Interviewer: The target is an acyl carrier protein from Actinomycetes.

Target sequence: MEREEVVTALEKALTEVLDQPVHDLKGDTRLFEDLHLDSTTALETLMALEDTIGLEVDPEELDADDFETVDKFTDFVLKAKA

Starting nanobody, numbered sequentially: QVQLVESGGGLVRTGGSLRLSCAASGSVSDILLFKWYRQAPGLQREWIATIFDPGYPKYASSVEGRFTGSRENEETVYLYLNNLEPEDTAVYYCEVLDIGPLRNYWGQGTQVTVSS

Folding the sequences together gives this model.
């Protein structure tokens, strides 16, 4: 997958999880501070991506830094899909 | 700011069971998951389990079917060790991913010794 495709999928997942439109995410957007995710919605977002793009989260590799920004999370998703 | 305390380790015979616990305290914000690791002397630390809330556990193949993780509450998780073998002898550590501050925290470990 390309980075743009991951971001589009993330926007769709966040729209569903947060029950409000999420569009035009910037790479430096902070998932918690800017989008107001919490542990529940972060897990729901991962599960939504598993359903939509076949994301398989490696439970050993998941780290707090992966949730810092859209860019960091996109890097994590691309690594998991490689 | 966050303190993790592992407990429940000890000496047990082959085939025995133990319950480990990991309790987080202090300035805990929002915990996404707990991880369990172990390290035998002279070896690299080995990942053995990850436990999400509400109990979406994942295990390393070396312990699957023998170890069971469960989350007691937002700040405490258990790891049940069954059918223990001498090769399970190690210090067991927990790690917490607290996504409020975006930080990982580790405890000091609890010793498990399995005798033949």
């Amino acid at each position: 997958m390309e980075r743009e495709e991951v971001v589009t999928a993330l926007e769709k997942a966040l729209t569903e999880v947060l029950d409000q439109p999420v569009h035009d995410l910037k790479g430096d957007t902070r998932l918690f501070e800017d989008l107001h995710l919490d542990s529940t919605t972060a897990l729901e977002t991962l599960m939504a991506l598993e359903d939509t793009i076949g994301l398989e989260v490696d439970p050993e590799e998941l780290d707090a830094d992966d949730f810092e920004t859209v860019d960091k999370f996109t890097d994590f998703v691309l690594k998991a899909k490689a | 700011q966050v303190q993790l305390v592992e407990s429940g380790g000890g000496l047990v015979r082959t085939g025995g069971s133990l319950r480990l616990s990991c309790a987080a305290s202090g300035s805990v914000s929002d915990i996404l998951l707990f991880k369990w690791y172990r390290q035998a002397p002279g070896l690299q630390r080995e990942w053995i389990a990850t436990i999400f809330d509400p109990g979406y556990p994942k295990y390393a193949s070396s312990v699957e079917g023998r170890f069971t993780g469960s989350r007691e509450n937002e700040e405490t998780v258990y790891l049940y060790l069954n059918n223990l073998e001498p090769e399970d002898t190690a210090v067991y550590y927990c790690e917490v991913l607290d996504i409020g501050p975006l930080r990982n925290y580790w405890g000091q470990g609890t010793q498990v010794t399995v005798s033949s």

Designer: All structures and effects here come from a prediction model, and real binding may differ.

Interviewer: Does the F52H mutant bind worse than the starting nanobody?

Designer: Yes, it's predicted to. In CDR2, F52 packs against target L43 and L62, while histidine keeps only L43. These leucines probably prefer the larger, less polar ring.

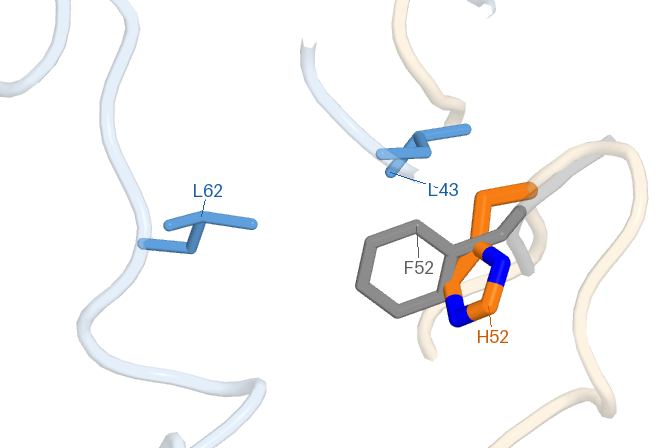
F52H beside target L43 and L62, with the old side chain gray, the new one orange and target residues blue. Throughout, dashed lines are the polar contacts of just the one model drawn; the text goes by what most predictions agree on, which may be fewer bonds.

Interviewer: Is D53G worth synthesizing for tighter binding?

Designer: Probably not; predicted binding is about the same. Aspartate and glycine both just graze target L43.

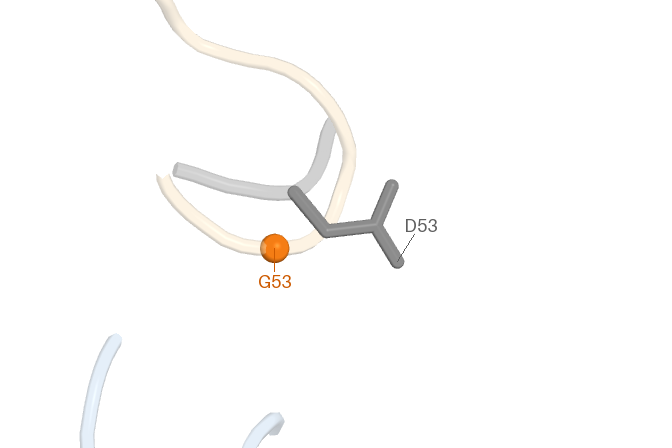
D53G, with no target residue near enough to draw.

Interviewer: Is N104T a downgrade?

Designer: No, a predicted lateral move. This CDR3 position loses its hydrogen bond to target D63, and binder L97 stops packing there, so those contacts seem dispensable.

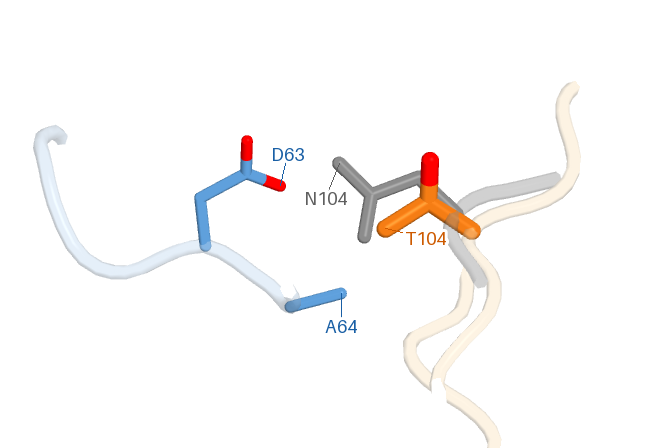
N104T with target D63 and A64.

Interviewer: Is binding better after N104L?

Designer: No, it's predicted to be worse, and the model can't place the nanobody reliably. Since threonine is tolerated, the trouble may be a larger, nonpolar group beside charged target D63.

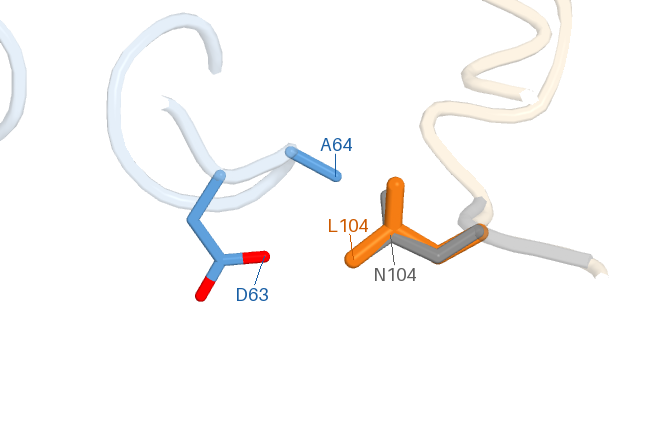
N104L with target D63 and A64.

Interviewer: Is L102I harmful or helpful?

Designer: Roughly neutral in the model. In CDR3, leucine lies against target F32, F67 and E68. Isoleucine keeps E68 and trades the rings for A64. The parent sequence is still the starting one.

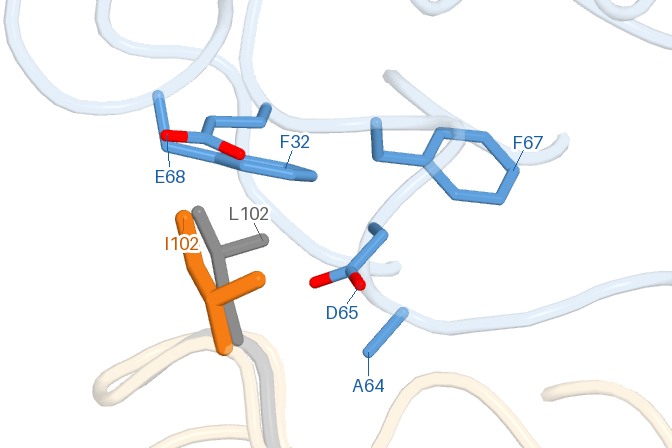
L102I with target F32, A64, F67 and E68.

Interviewer: Do P54N, K58G and I99V together gain affinity?

Designer: Yes, predicted affinity improves, and this becomes the parent sequence. Binder N54 still meets target L43, V99 keeps target F32 and S39, and G58 largely gives up target P59. Those contacts don't explain the gain, and no substitution can be credited alone.

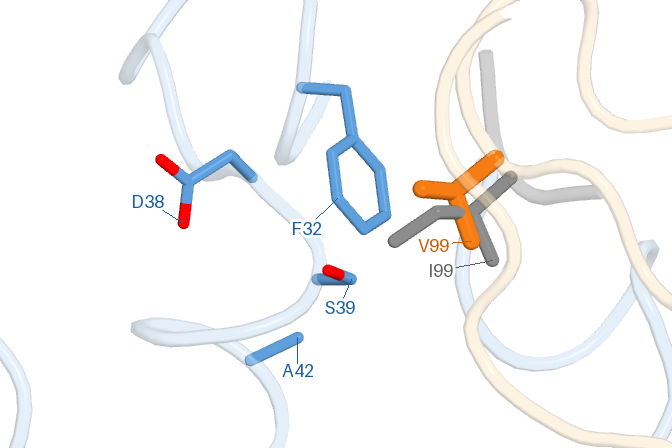
I99V with target F32, D38, S39 and A42.

Interviewer: Is the D30N, L32N, K35F mutant worse than that parent sequence?

Designer: Yes, far worse in the prediction, with no dependable pose. In the parent's CDR1, D30 hydrogen-bonds to target S39, L32 packs against target S39, L43 and F67, and K35 bonds to the backbone of target E60 and L62. Phenylalanine can't donate those bonds and asparagine is a poor replacement for a greasy side chain, but the blame can't be divided.

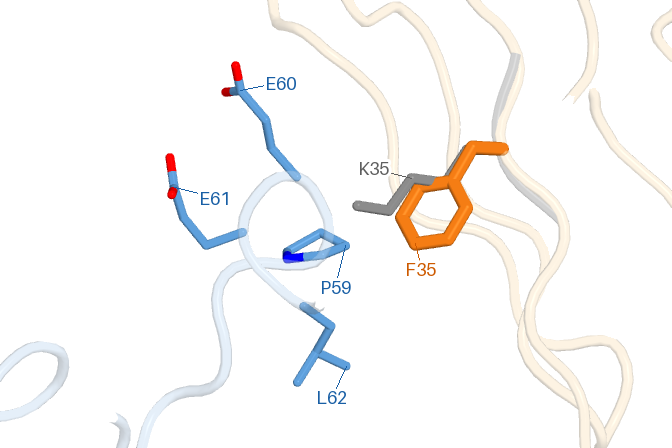
K35F laid onto the parent's pose, with target P59, E60, E61 and L62.

Interviewer: Is N54L with L102Y worth making?

Designer: No, it's expected to bind worse. Binder L54 lets go of target L43, and binder D30 loses its bonds to target S39. Tyrosine leaves target F32 for E33, F67 and E68, hydrogen-bonding to E33.

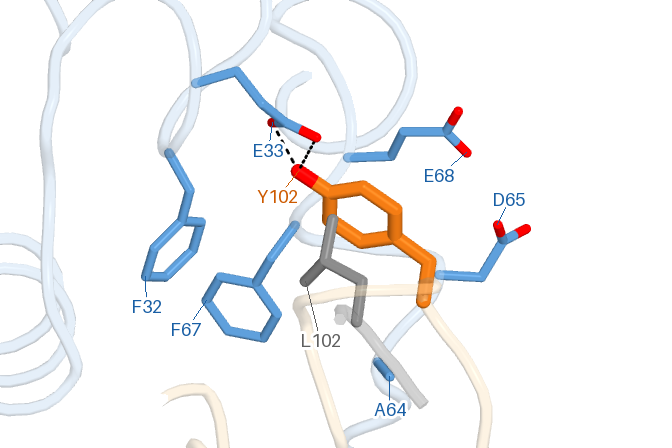
L102Y with target F32, E33, F67 and E68.

Interviewer: Is L102Y alone a downgrade?

Designer: Yes, a predicted downgrade. Tyrosine keeps target F32, adds F67 and E68, and again bonds to E33. These extra contacts don't explain the loss; perhaps the ring fits poorly where leucine and isoleucine are comfortable.

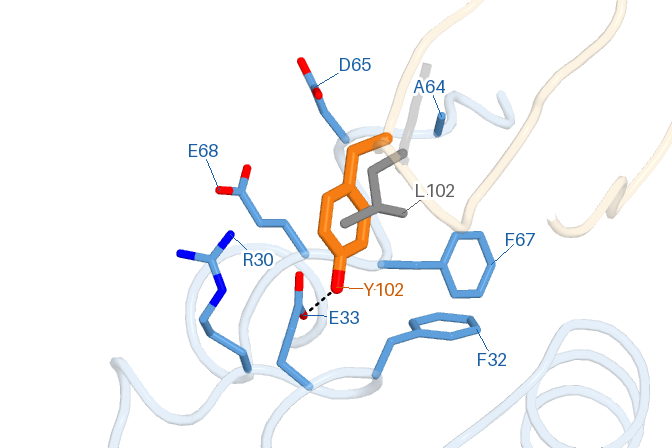
L102Y with target F32, E33, F67 and E68.

Interviewer: Is binding better with L32I, T50P and G58K?

Designer: No, it's predicted to be much worse. Binder I32 trades target S39 for A42, K58 returns to target P59, and binder L33 loses target L62. Proline has no donor to maintain T50's hydrogen bond to the backbone of target P59, which is one plausible cost.

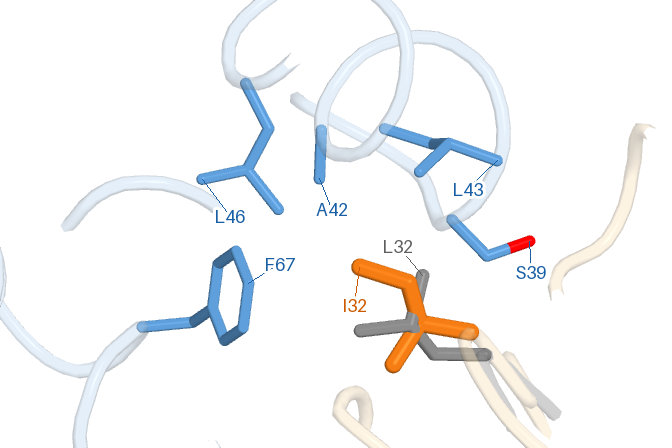
L32I with target S39, A42, L43 and F67.

Interviewer: Do L32I, V99I and R103W help or harm?

Designer: They harm the modelled complex. Binder I32 and D30 give up packing and hydrogen bonds, respectively, at target S39. Binder I99 shifts from target F32 toward D38 and F67, while W103, like the arginine, only skims target A64. A looser grip on S39 may be responsible.

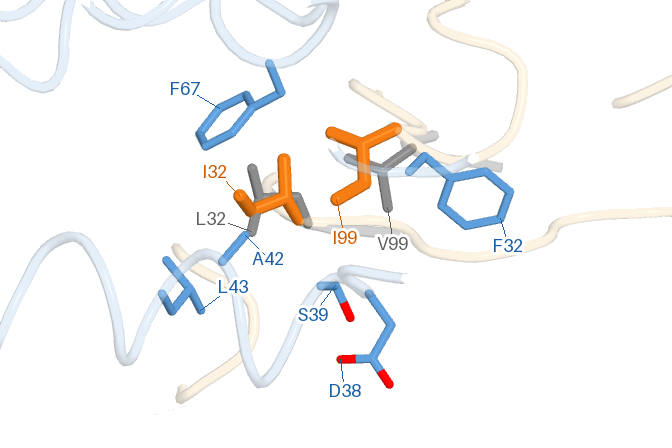
L32I and V99I with target F32, D38, S39, L43 and F67.

Interviewer: Do G58N, L97F and L102F raise affinity?

Designer: No, predicted affinity falls sharply. Binder N58 picks up target P59, F97 keeps target D63 and A64, and F102 extends from target F32 to F67 and E68. No lost contact accounts for it, though two new rings could crowd CDR3.

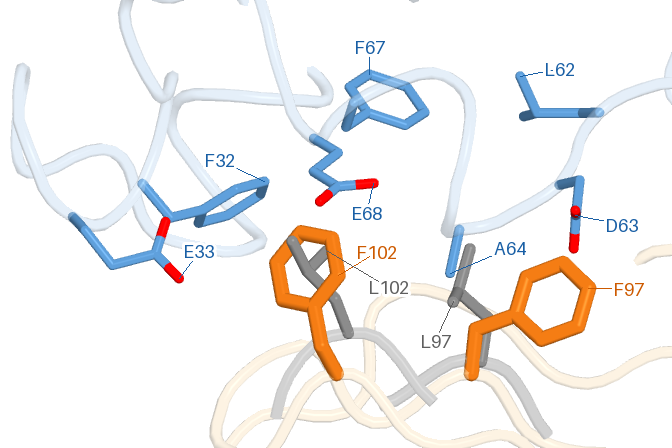
L97F and L102F with target F32, D63, A64, F67 and E68.

Interviewer: Does K35L with L97R bind worse?

Designer: Yes, far worse by prediction, and the pose becomes uncertain. Leucine can't make the lysine's bonds to the backbone of target E60 and L62. Arginine might look suited to target D63, but it replaces nonpolar packing on D63 and A64. Either change could be at fault.

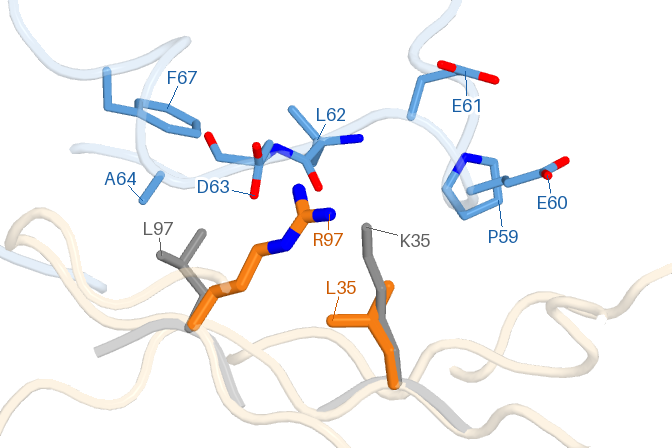
K35L and L97R laid onto the parent's pose, with target E60, L62, D63 and A64.

Interviewer: Is the K35Y, D53W, L97I mutant worth synthesizing?

Designer: No, it's expected to bind much worse. Binder Y35 bonds to the backbone of target P59 and L62 instead of E60 and L62. Binder W53 swaps the aspartate's bond to target S39, present in this parent, for packing on T40 and L43, and I97 adds target L62. Losing lysine's positive charge beside this acidic loop may matter.

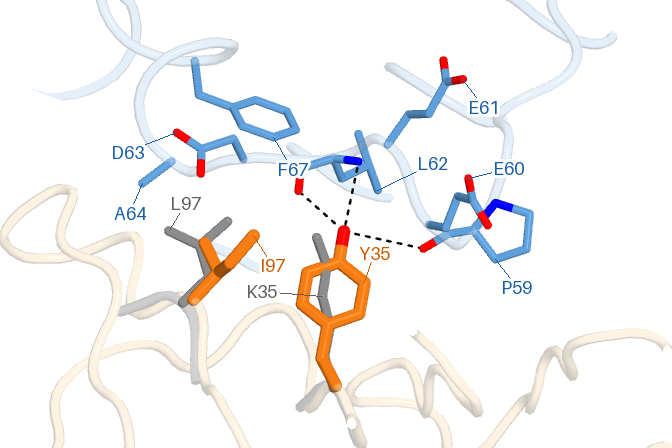
K35Y and L97I with target P59, E60, L62, D63 and A64.

Interviewer: Should D53V count as a downgrade?

Designer: No, it's a predicted upgrade and the new parent sequence. Valine gives up the hydrogen bond to target S39 and packs against S39 and L43. Glycine was neutral in the earlier parent, so the gain probably owes more to compact nonpolar packing than to removing the charge.

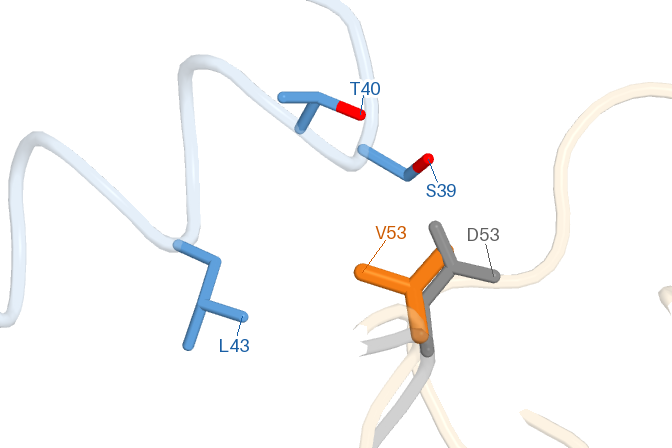
D53V with target S39, T40 and L43.

Interviewer: Is binding better after V99S?

Designer: No, predicted binding weakens. Serine keeps target F32 but loses S39, and binder F52 slips off target L62. It is probably too small and polar for a spot that valine or isoleucine fills.

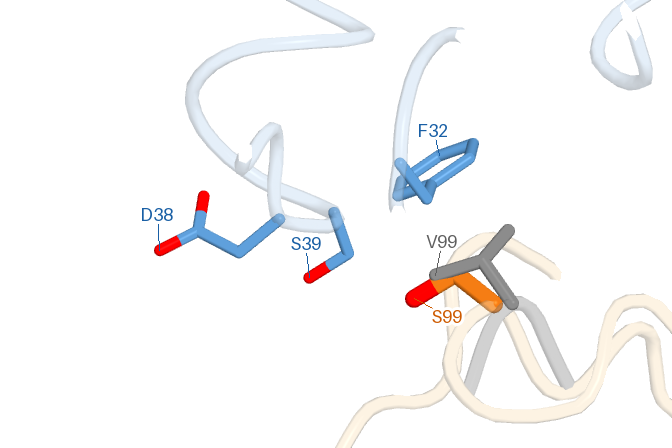
V99S with target F32, D38 and S39.

Interviewer: Is D30Y with L32W harmful or helpful?

Designer: Very harmful in the model. Binder Y30 rests on target D38, removing a clash of like charges but also the hydrogen bonds to target S39. Binder W32 keeps target S39 and F67 and reaches L46 and L62. The lost bonds or the added bulk could explain it.

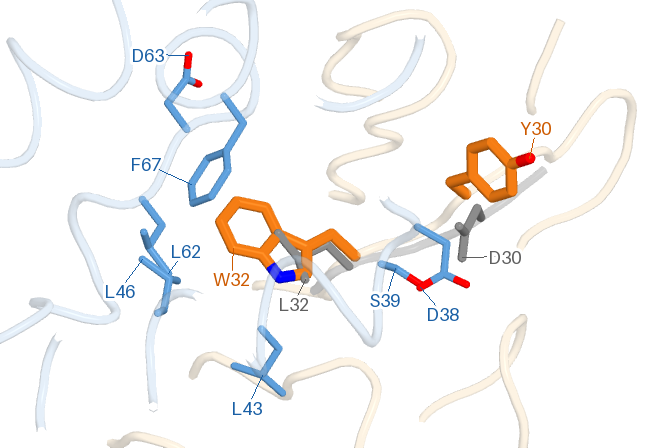
D30Y and L32W with target D38, S39, L46, L62 and F67.

Interviewer: Do L33I and L102H improve affinity?

Designer: No, they reduce predicted affinity. Binder I33 stays on target L62. Histidine keeps target F32, trades F67 for E68 and bonds to E33. That resembles tyrosine's result, although L33I may contribute.

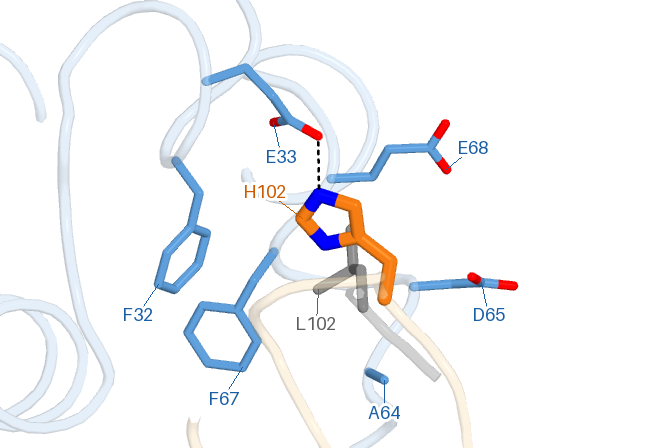
L102H with target F32, E33, F67 and E68.

Interviewer: Is P57V with L97I worse than the parent sequence?

Designer: No, it's predicted to bind better, so both are kept. Neither residue at binder position 57 holds a lasting target contact, and I97 covers target D63 and A64 as leucine does. The backbone of binder I31 gains a hydrogen bond to target S39, perhaps through a small loop adjustment that can't be assigned to either substitution.

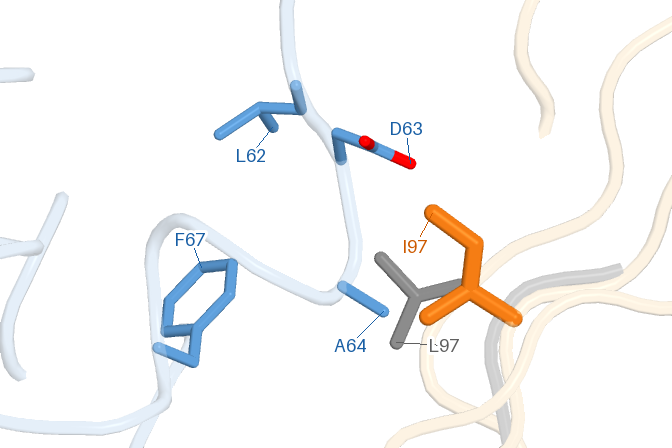
L97I with target L62, D63, A64 and F67.

Interviewer: Which design is best overall?

Designer: That one, carrying D53V, P54N, P57V, K58G, L97I and I99V. It has a confidently modelled interface and is predicted to bind far better than the start.

Final sequence: QVQLVESGGGLVRTGGSLRLSCAASGSVSDILLFKWYRQAPGLQREWIATIFVNGYVGYASSVEGRFTGSRENEETVYLYLNNLEPEDTAVYYCEVIDVGPLRNYWGQGTQVTVSS

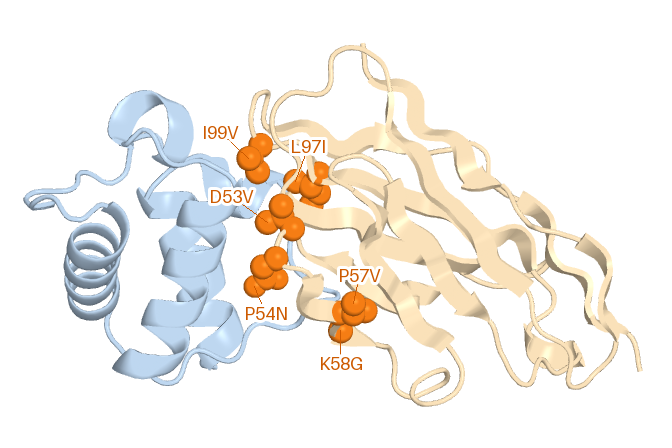
The final complex, with the target pale blue, the binder pale orange and changed side chains as orange spheres.

Interviewer: What does this target want from a binder?

Designer: The predictions favor hydrogen bonds at two sites, with nonpolar packing around them. Binder D30 and the I31 backbone hold target S39. Binder K35 and T50 hold the backbone of the target loop from P59 to L62, with W47 packed alongside. Every mutant replacing D30, K35 or T50 fares much worse, though always with other substitutions present.

For packing, they favor phenylalanine at binder position 52, against target L43 and L62, and the original leucines at 32 and 33. Modest aliphatic side chains suit the other packing sites: valine at 53 by target S39, isoleucine at 97 on target D63 and A64, valine at 99 by target F32 and S39, and leucine at 102 against target F32, F67 and E68.

They disfavor histidine at 52, serine at 99, leucine at 104 and tyrosine at 102. Combinations that put rings at 32, 53, 97 or 102 also fare poorly, even when they touch more of the target.